The target is a UspA domain-containing protein.

Target sequence: MIKYSKIAVGTDGSETSMAAVRAAASLARLYEAKLVIMSAWHAASGPLLNSSHPDLASVAVSEEEAAEQQLLKAKAAAEEEGVSEIELRKVAGVPAEAMTKEVQETGIDLLVVGNKGINTLTGRVFGNIPTEVVRSSSVNVMIVNTAEHGS

Starting minibinder: GKIKRVIELRYNPSKDPDDDTYGVVVREYDEDQDDVLDEILQEMQDELDEQEEEYSGSELLDVLQ

Predicted starting complex, target first:
């Protein structure tokens, strides 16, 4: 029997990602597992962060603060599902790459992502995130179906 | 090539957690068949499984082993 002990879920603050967070929290309750909620934030490349361009440093701080707010929103949603142990993690970089690297390095054994928020955005910006996550993940990936009519 | 899984989940919460139900579709693919994975992921984005079985929490744990 496969038993998950540390379940991760990614959030970008969207309602689609909150459905994934709630599903992951429910699974964590069933497995008596820890839930790790991750939000990726995109910092400027190292040379730009080390430059004399203070405006870029201010943008990086604002994006990190947005990731923290996304995590707090997701934590509240997860708590409503009754999970007892929640960790919040900000990961820096391209979302799929950053999440799968964090998963490899921290003993996470299930990765949960949503499916429909990606397709309802204007174009294909997030259309490859589930594909890239599934291809590169070293652990099982669960895709939460969030298909509500009218979305 | 190694056989891998991708799992689609629908979560149906209830007031009592013991009454929660889960819709589950498990798809298996050979990791060397990239086109099959792309097709699976496209189906998961485009369609709901109208004949999807609903499981209790304990049934879900058995299905996911």
């Amino acid at each position: 029997m496969i038993k998950y002990s540390k379940i991760a879920v990614g959030t970008d603050g969207s309602e689609t990602s909150m459905a994934a967070v709630r599903a992951a929290a429910s699974l964590a309750r069933l497995y008596e597992a820890k839930l790790v909620i991750m939000s990726a934030w995109h910092a400027a490349s190292g040379p730009l962060l080390n430059s004399s361009h203070p405006d870029l440093a201010s943008v990086a701080v604002s994006e990190e603060e947005a990731a923290e707010q996304q995590l707090l929103k997701a934590k509240a949603a997860a708590e409503e599902e009754g999970v007892s142990e929640i960790e919040l993690r900000k990961v820096a970089g391209v979302p799929a790459e950053a999440m799968t690297k964090e998963v490899q390095e921290t003993g996470i054994d299930l990765l949960v992502v949503g499916n429909k928020g990606i397709n309802t955005l204007t174009g294909r910006v997030f259309g490859n995130i589930p594909t890239e996550v599934v291809r590169s993940s070293s652990v099982n990936v669960m895709i939460v179906n969030t298909a509500e009519h009218g979305s | 090539g190694k056989i891998k899984r991708v799992i689609e989940l629908r979560y149906n919460p209830s007031k009592d957690p013991d009454d929660d139900t889960y819709g589950v579709v498990v798809r298996e693919y050979d990791e060397d068949q990239d086109d099959v994975l792309d097709e699976i992921l496209q189906e998961m984005q485009d369609e709901l499984d109208e004949q999807e079985e609903e499981y209790s929490g304990s049934e879900l744990l058995d299905v996911l082993q």

Every structure and binding outcome here is a computer prediction, not a measurement.

## Step 1: D34Y and D62V

Q: Is the binder with mutations D34Y and D62V predicted to bind less well than the starting design?

A: Yes, less well. Loop residue D34 forms a salt bridge with target R135. Tyrosine lies against target T131, V134 and R135 but cannot pair charges, a plausible cost. Binder V62 gains contacts with target V134 and V141, but the whole pose differs, obscuring each mutation's effect. The starting design stays.

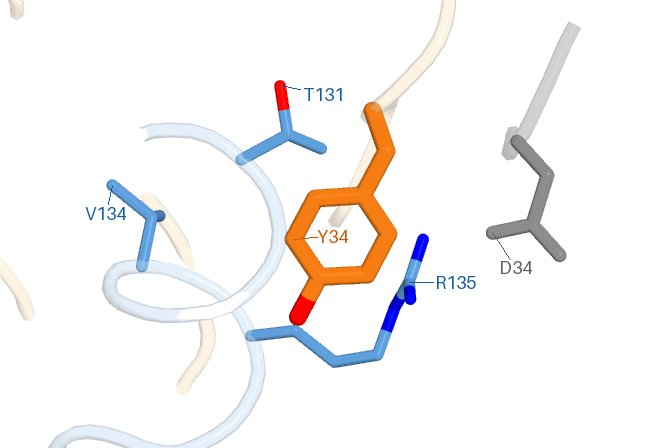
D34Y near target T131, V134 and R135, with the old side chain gray, the new one orange and target residues blue. Dashes in these pictures mark polar contacts in a single prediction; the description keeps to bonds found in a majority of the models.

## Step 2: L41S, Q45S and D62F

Q: Is the L41S, Q45S, D62F variant going to bind worse?

A: Yes, far worse in the prediction, with no reliable pose. In the binder's first helix, L41 rests on target T131 and Q45 makes a backbone hydrogen bond with target K116. Binder D62 has no steady partner. Serine may leave too little nonpolar surface at 41.

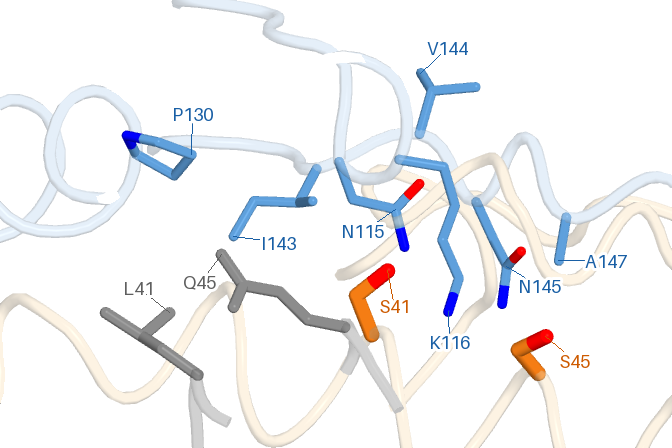
L41S and Q45S overlaid on the earlier pose, near target N115, K116 and I143.

## Step 3: Y29S and Q65Y

Q: Any binding benefit from Y29S with Q65Y?

A: None. They are a large predicted liability, and the pose becomes uncertain. Binder Y29, on the second strand, only grazes target V134, while terminal Q65 brushes target M1 and I2. Such light contacts don't explain the loss.

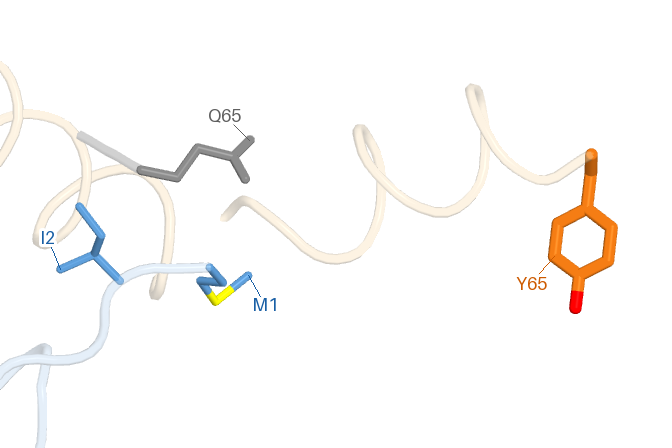
Q65Y overlaid on the earlier pose, beside target M1 and I2.

## Step 4: Y22V, L41E and D46E

Q: Does the Y22V, L41E, D46E variant lose affinity?

A: Yes, predicted affinity falls sharply, and no clear pose emerges. Binder Y22, on the second strand, hydrogen-bonds to target S26 and leans on L30. Valine cannot make that bond, and L41E puts a charge where leucine meets target T131. Either could hurt. Binder D46 has no steady contact to lose.

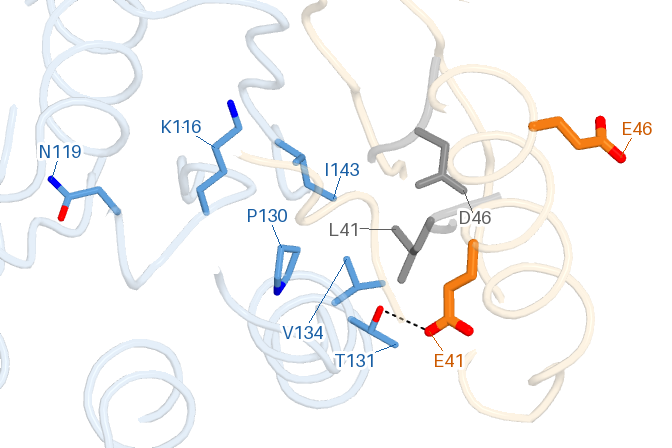
L41E and D46E with target K116, T131 and V134.

## Step 5: M44A, L48G and L64Q

Q: Do M44A, L48G and L64Q make a better or a worse binder?

A: A far worse one, as modelled, with no dependable placement. Binder M44 makes a backbone hydrogen bond with target N115, and L64 sits against target M142. Polar glutamine may spoil that nonpolar pairing. Binder L48 has no steady contact, but glycine could loosen its helix.

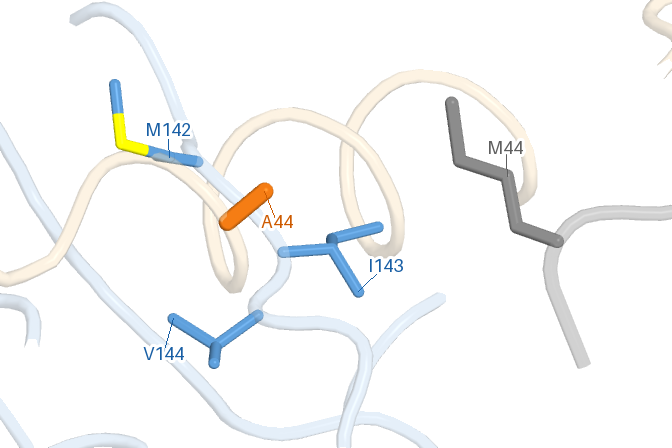
M44A overlaid on the earlier pose, near target M142, I143 and V144.

## Step 6: Y11S and L60I

Q: Does the Y11S, L60I variant bind less well than the best design so far?

A: Yes, it is predicted to bind less well. On the binder's first strand, Y11 covers target R22, A23, S26 and E81, hydrogen-bonding to E81. Serine instead makes just a backbone bond with target N145. Binder I60 settles against target L27, but the pose shifts, and binder D20 and Y22 lose their hold on target R29, S26 and L30.

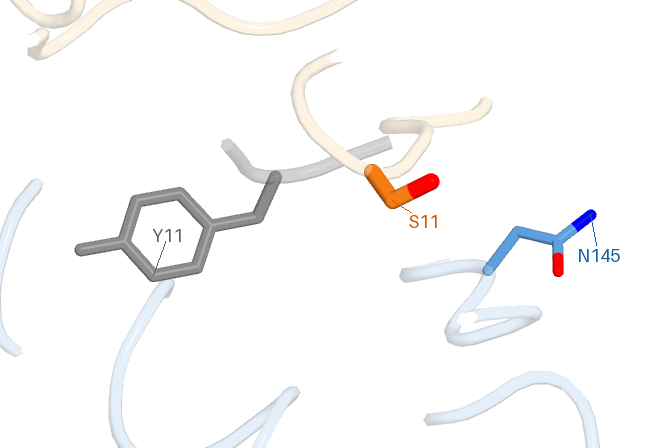
Y11S beside target N145, with the old binder overlaid on the new pose.

## Step 7: Y11E, L61I and Q65M

Q: Will Y11E, L61I and Q65M weaken binding?

A: Yes, weaker binding is expected. Binder I61 touches target L30 as well as Y31, and M65 reaches target K3. But glutamate, like serine, gives up the ring's contacts, and binder D20 and Y22 again lose theirs. The repetition suggests that Y11 anchors this side of the binder.

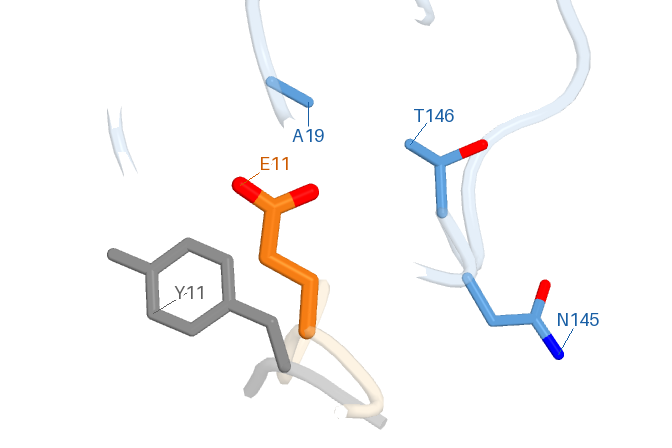
Y11E near target A19, N145 and T146, with the old binder overlaid on the new pose.

## Step 8: I7W, Y11S and D34Q

Q: Does binding benefit from I7W, Y11S and D34Q?

A: No, the computed penalty is large and the pose unresolved. Binder I7 pairs its backbone with target strand residues V141 and I143, its side chain meeting M142. Tryptophan may crowd that pairing, though the binder also loses Y11's ring and D34's charge.

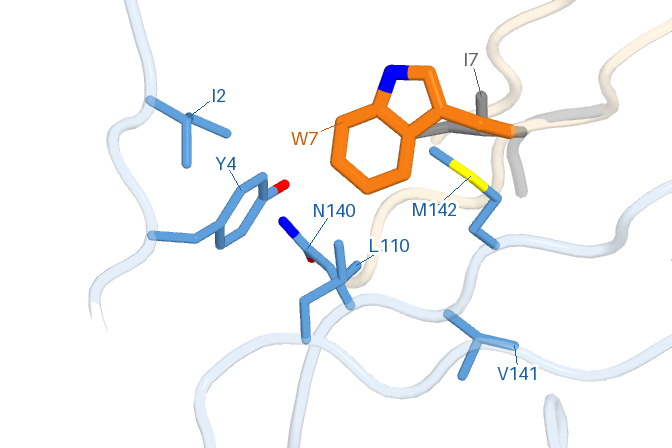
I7W among target I2, Y4, L110, V141 and M142.

## Step 9: Q45M and L61I

Q: Do Q45M and L61I cost the starting design affinity?

A: No, it gains a great deal of predicted affinity. In the binder's first helix, position 45 trades its backbone bond with target K116 for light contact with N115 and N145. In the second, I61 meets target Y31 as leucine does. Elsewhere, binder D18 gains a salt bridge with target R29, and binder L48 reaches target N145. The binder may simply seat better, but neither mutation can take sole credit. Both carry forward in the new best design so far.

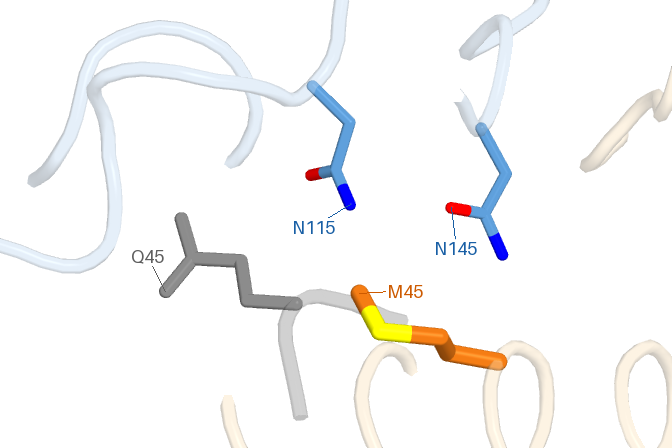
Q45M near target N115 and N145, with the old binder overlaid on the new pose.

## Step 10: V6I and D49N

Q: Is the binder better or worse with V6I and D49N?

A: Far worse, by prediction. First-strand V6 touches target V134, and isoleucine adds target I143. Binder position 49 skims target N145 either way. These contacts don't explain the drop, though binder K4 loses its hydrogen bond to target R135's backbone, and binder D18 its salt bridge.

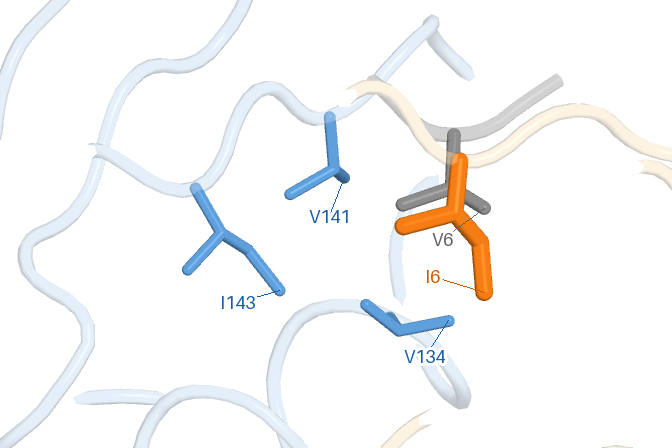
V6I with target V134, V141 and I143.

## Step 11: L48Y, I61F and L64E

Q: Does the L48Y, I61F, L64E variant bind less well?

A: Yes, far less well in the model, with no trustworthy pose. Binder L48 contacts target N145, I61 contacts target Y31, and L64 brushes target I2, Y31 and M142. Bulky rings and a charge may fit poorly on these helix faces.

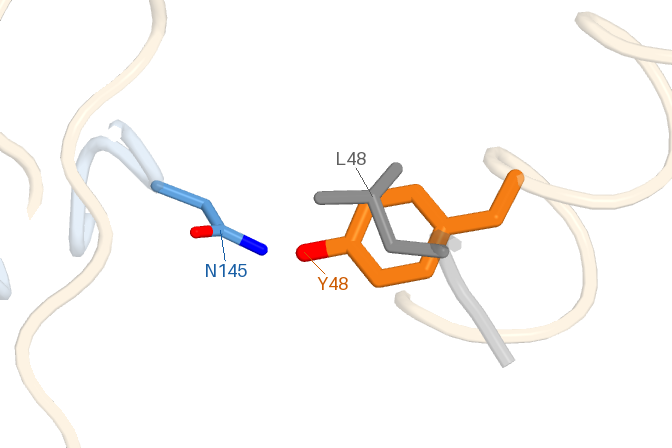
L48Y overlaid on the earlier pose, beside target N145.

## Step 12: D18Q, L41Y and Q65M

Q: Any gain from D18Q, L41Y and Q65M?

A: None. Predicted binding is much weaker. Neutral glutamine drops the binder loop's salt bridge from 18 to target R29, and terminal M65 slips off target M1. Binder Y41 hydrogen-bonds to target N115's backbone, but its bulk may displace the helix: binder D38 and L48 lose contacts with target T131 and N145.

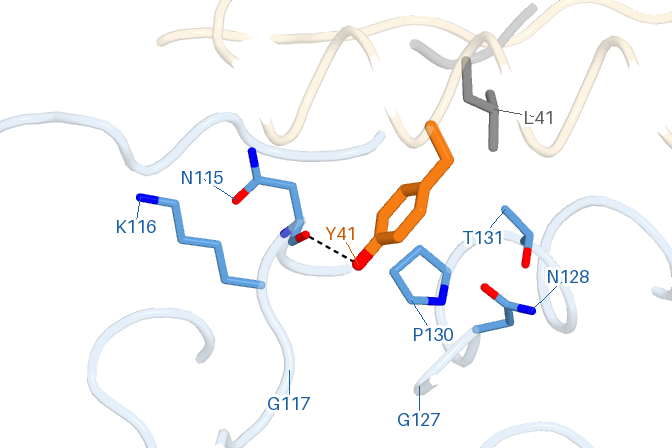
L41Y with target N115, P130 and T131.

## Step 13: I7L, L48R and G57W

Q: Is affinity lost with I7L, L48R and G57W?

A: Yes, computed affinity drops steeply, leaving no convincing pose. Leucine reshapes the side chain facing target M142, arginine brings charge beside target N145, and tryptophan replaces a glycine close to target L30. Crowding is plausible, but no single cause is isolated.

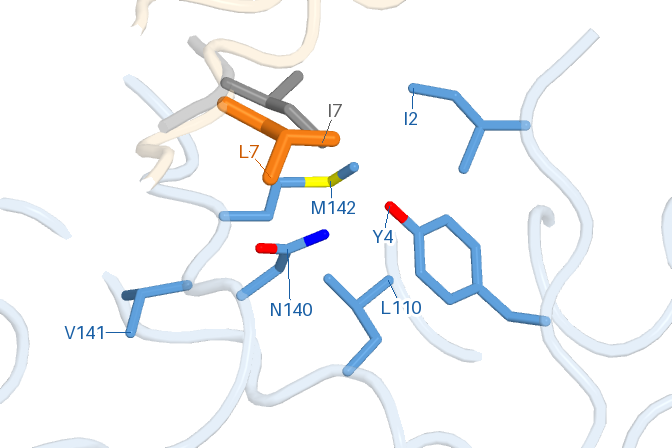
I7L among target I2, Y4, L110 and M142.

## Step 14: R5D and D18L

Q: Do R5D and D18L improve the binder or worsen it?

A: They greatly worsen predicted binding, and the pose is uncertain. First-strand R5 only grazes target I2, N140 and V141, so its charge reversal may act indirectly. D18L removes a charge that pairs with target R29.

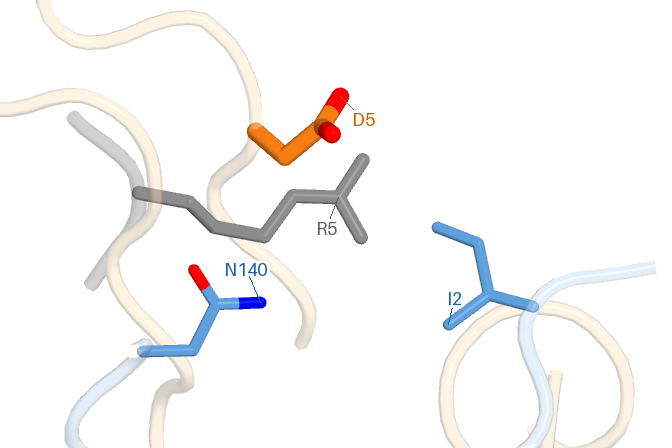
R5D overlaid on the earlier pose, near target I2 and N140.

## Step 15: R5H, L60Y and Q65R

Q: Does the R5H, L60Y, Q65R variant bind less well than the best design so far?

A: Yes, far less well as modelled, and it cannot be placed reliably. Binder L60 lies lightly against target L27 and L30, where tyrosine may be too large. Binder Q65 touches target M1. Replacing binder R5 again accompanies a loss, but again alongside other changes.

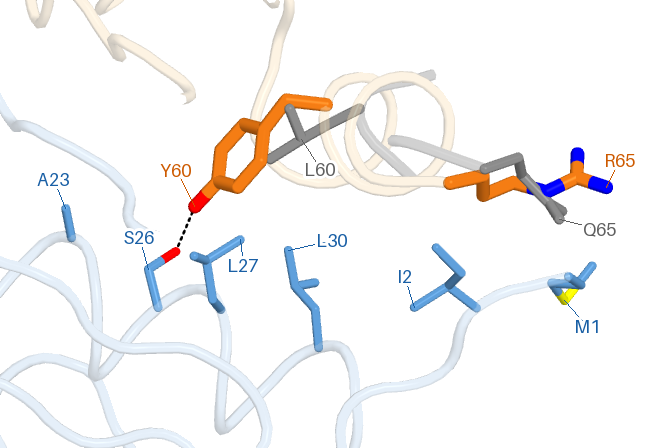
Q65R and L60Y with target M1, I2, L27 and L30.

## Step 16: E8D and L37S

Q: Is the E8D, L37S variant going to bind worse?

A: No, about equally, by prediction. Both side chains shorten: binder position 8 draws back from target I143, and 37 from target T131, V134 and R135. New hydrogen bonds from binder K4 and R5 to target S137, N140 and V141 may compensate. Neither mutation is kept.

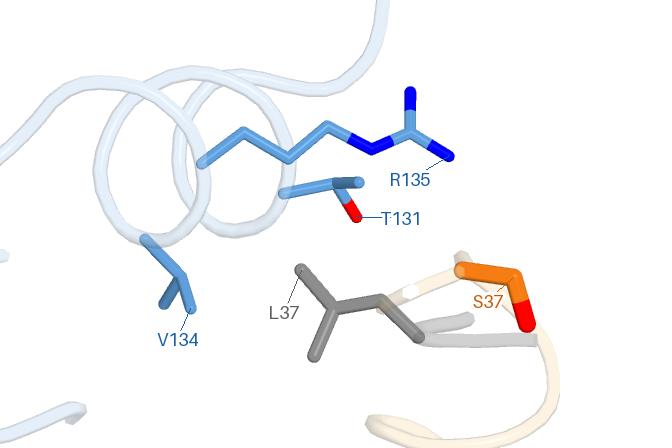
L37S beside target T131, V134 and R135.

## Step 17: I7S and D49A

Q: Any binding benefit from I7S with D49A?

A: None. The predicted cost is large, with no settled pose. Binder D49 hardly reaches target N145, so suspicion falls on I7S: small, polar serine would poorly replace isoleucine against target M142.

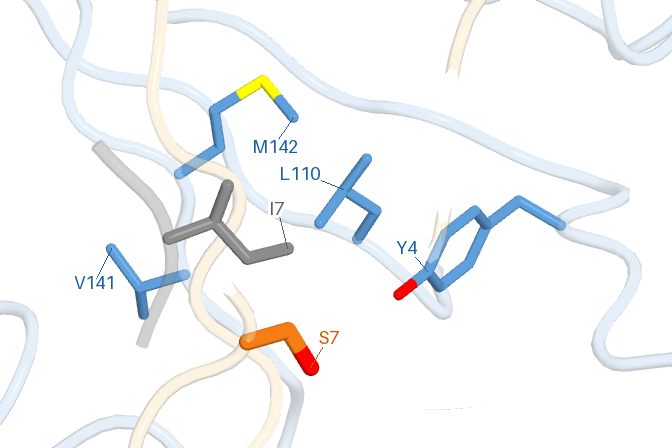
I7S overlaid on the earlier pose, near target Y4, L110, V141 and M142.

## Step 18: K2N, E8L and P17L

Q: Does the K2N, E8L, P17L variant lose affinity?

A: No, it gains predicted affinity. First-strand L8 keeps contact with target I143 and adds F126, nonpolar partners that should suit leucine. Loop residue L17 rests against target R29 and E81, which proline only skims. Binder position 2 has no steady contact either way.

Added packing may outweigh the losses, which include binder D18's salt bridge, though no mutation is tested alone. All three carry forward.

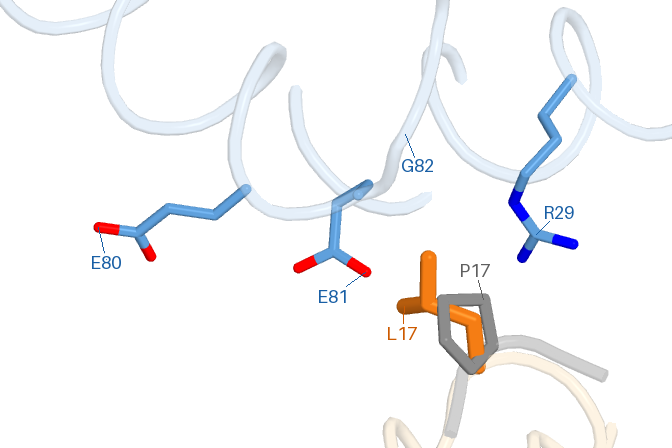
P17L with target R29, E80, E81 and G82.

## What this target wants

The best design overall carries K2N, E8L, P17L, Q45M and L61I, and is predicted to bind far better than the start.

Final sequence: GNIKRVILLRYNPSKDLDDDTYGVVVREYDEDQDDVLDEILQEMMDELDEQEEEYSGSELIDVLQ

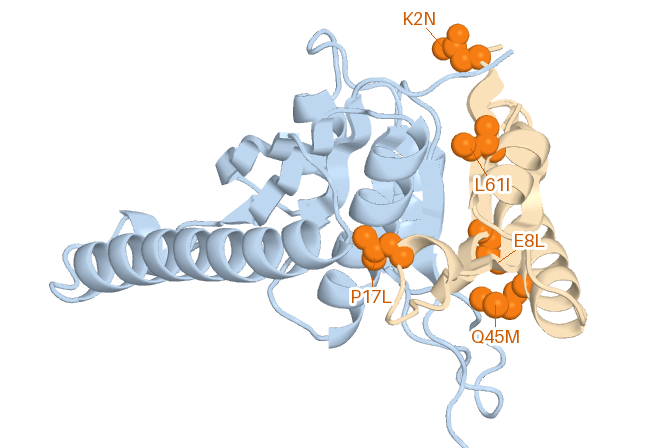
The final complex, with the target pale blue, the binder pale orange and side chains changed from the start as orange spheres.

The predictions favor a binder strand whose backbone, at positions 5, 7 and 9, pairs with target V141, I143 and N145. Medium-sized nonpolar side chains line it: V6 against target V134, I7 and L9 against target M142, and L8 against target F126 and I143.

Alongside, they favor tyrosines at binder 11 and 22, which both pack and hydrogen-bond around target S26 and E81, and acidic residues at 20 and 34 facing target R29 and R135. Nonpolar side chains complete the interface: L17 near target R29, L41 and M45 on target F126, and I61 on target L30 and Y31. Binder L37's packing and D18's salt bridge appear replaceable.

The predictions disfavor losing the binder's rings at 11 and 22 or its charge at 34, replacing R5, I7 or L41, enlarging V6, and putting polar residues at 64. All these changes come bundled with others, so each warning is an inference.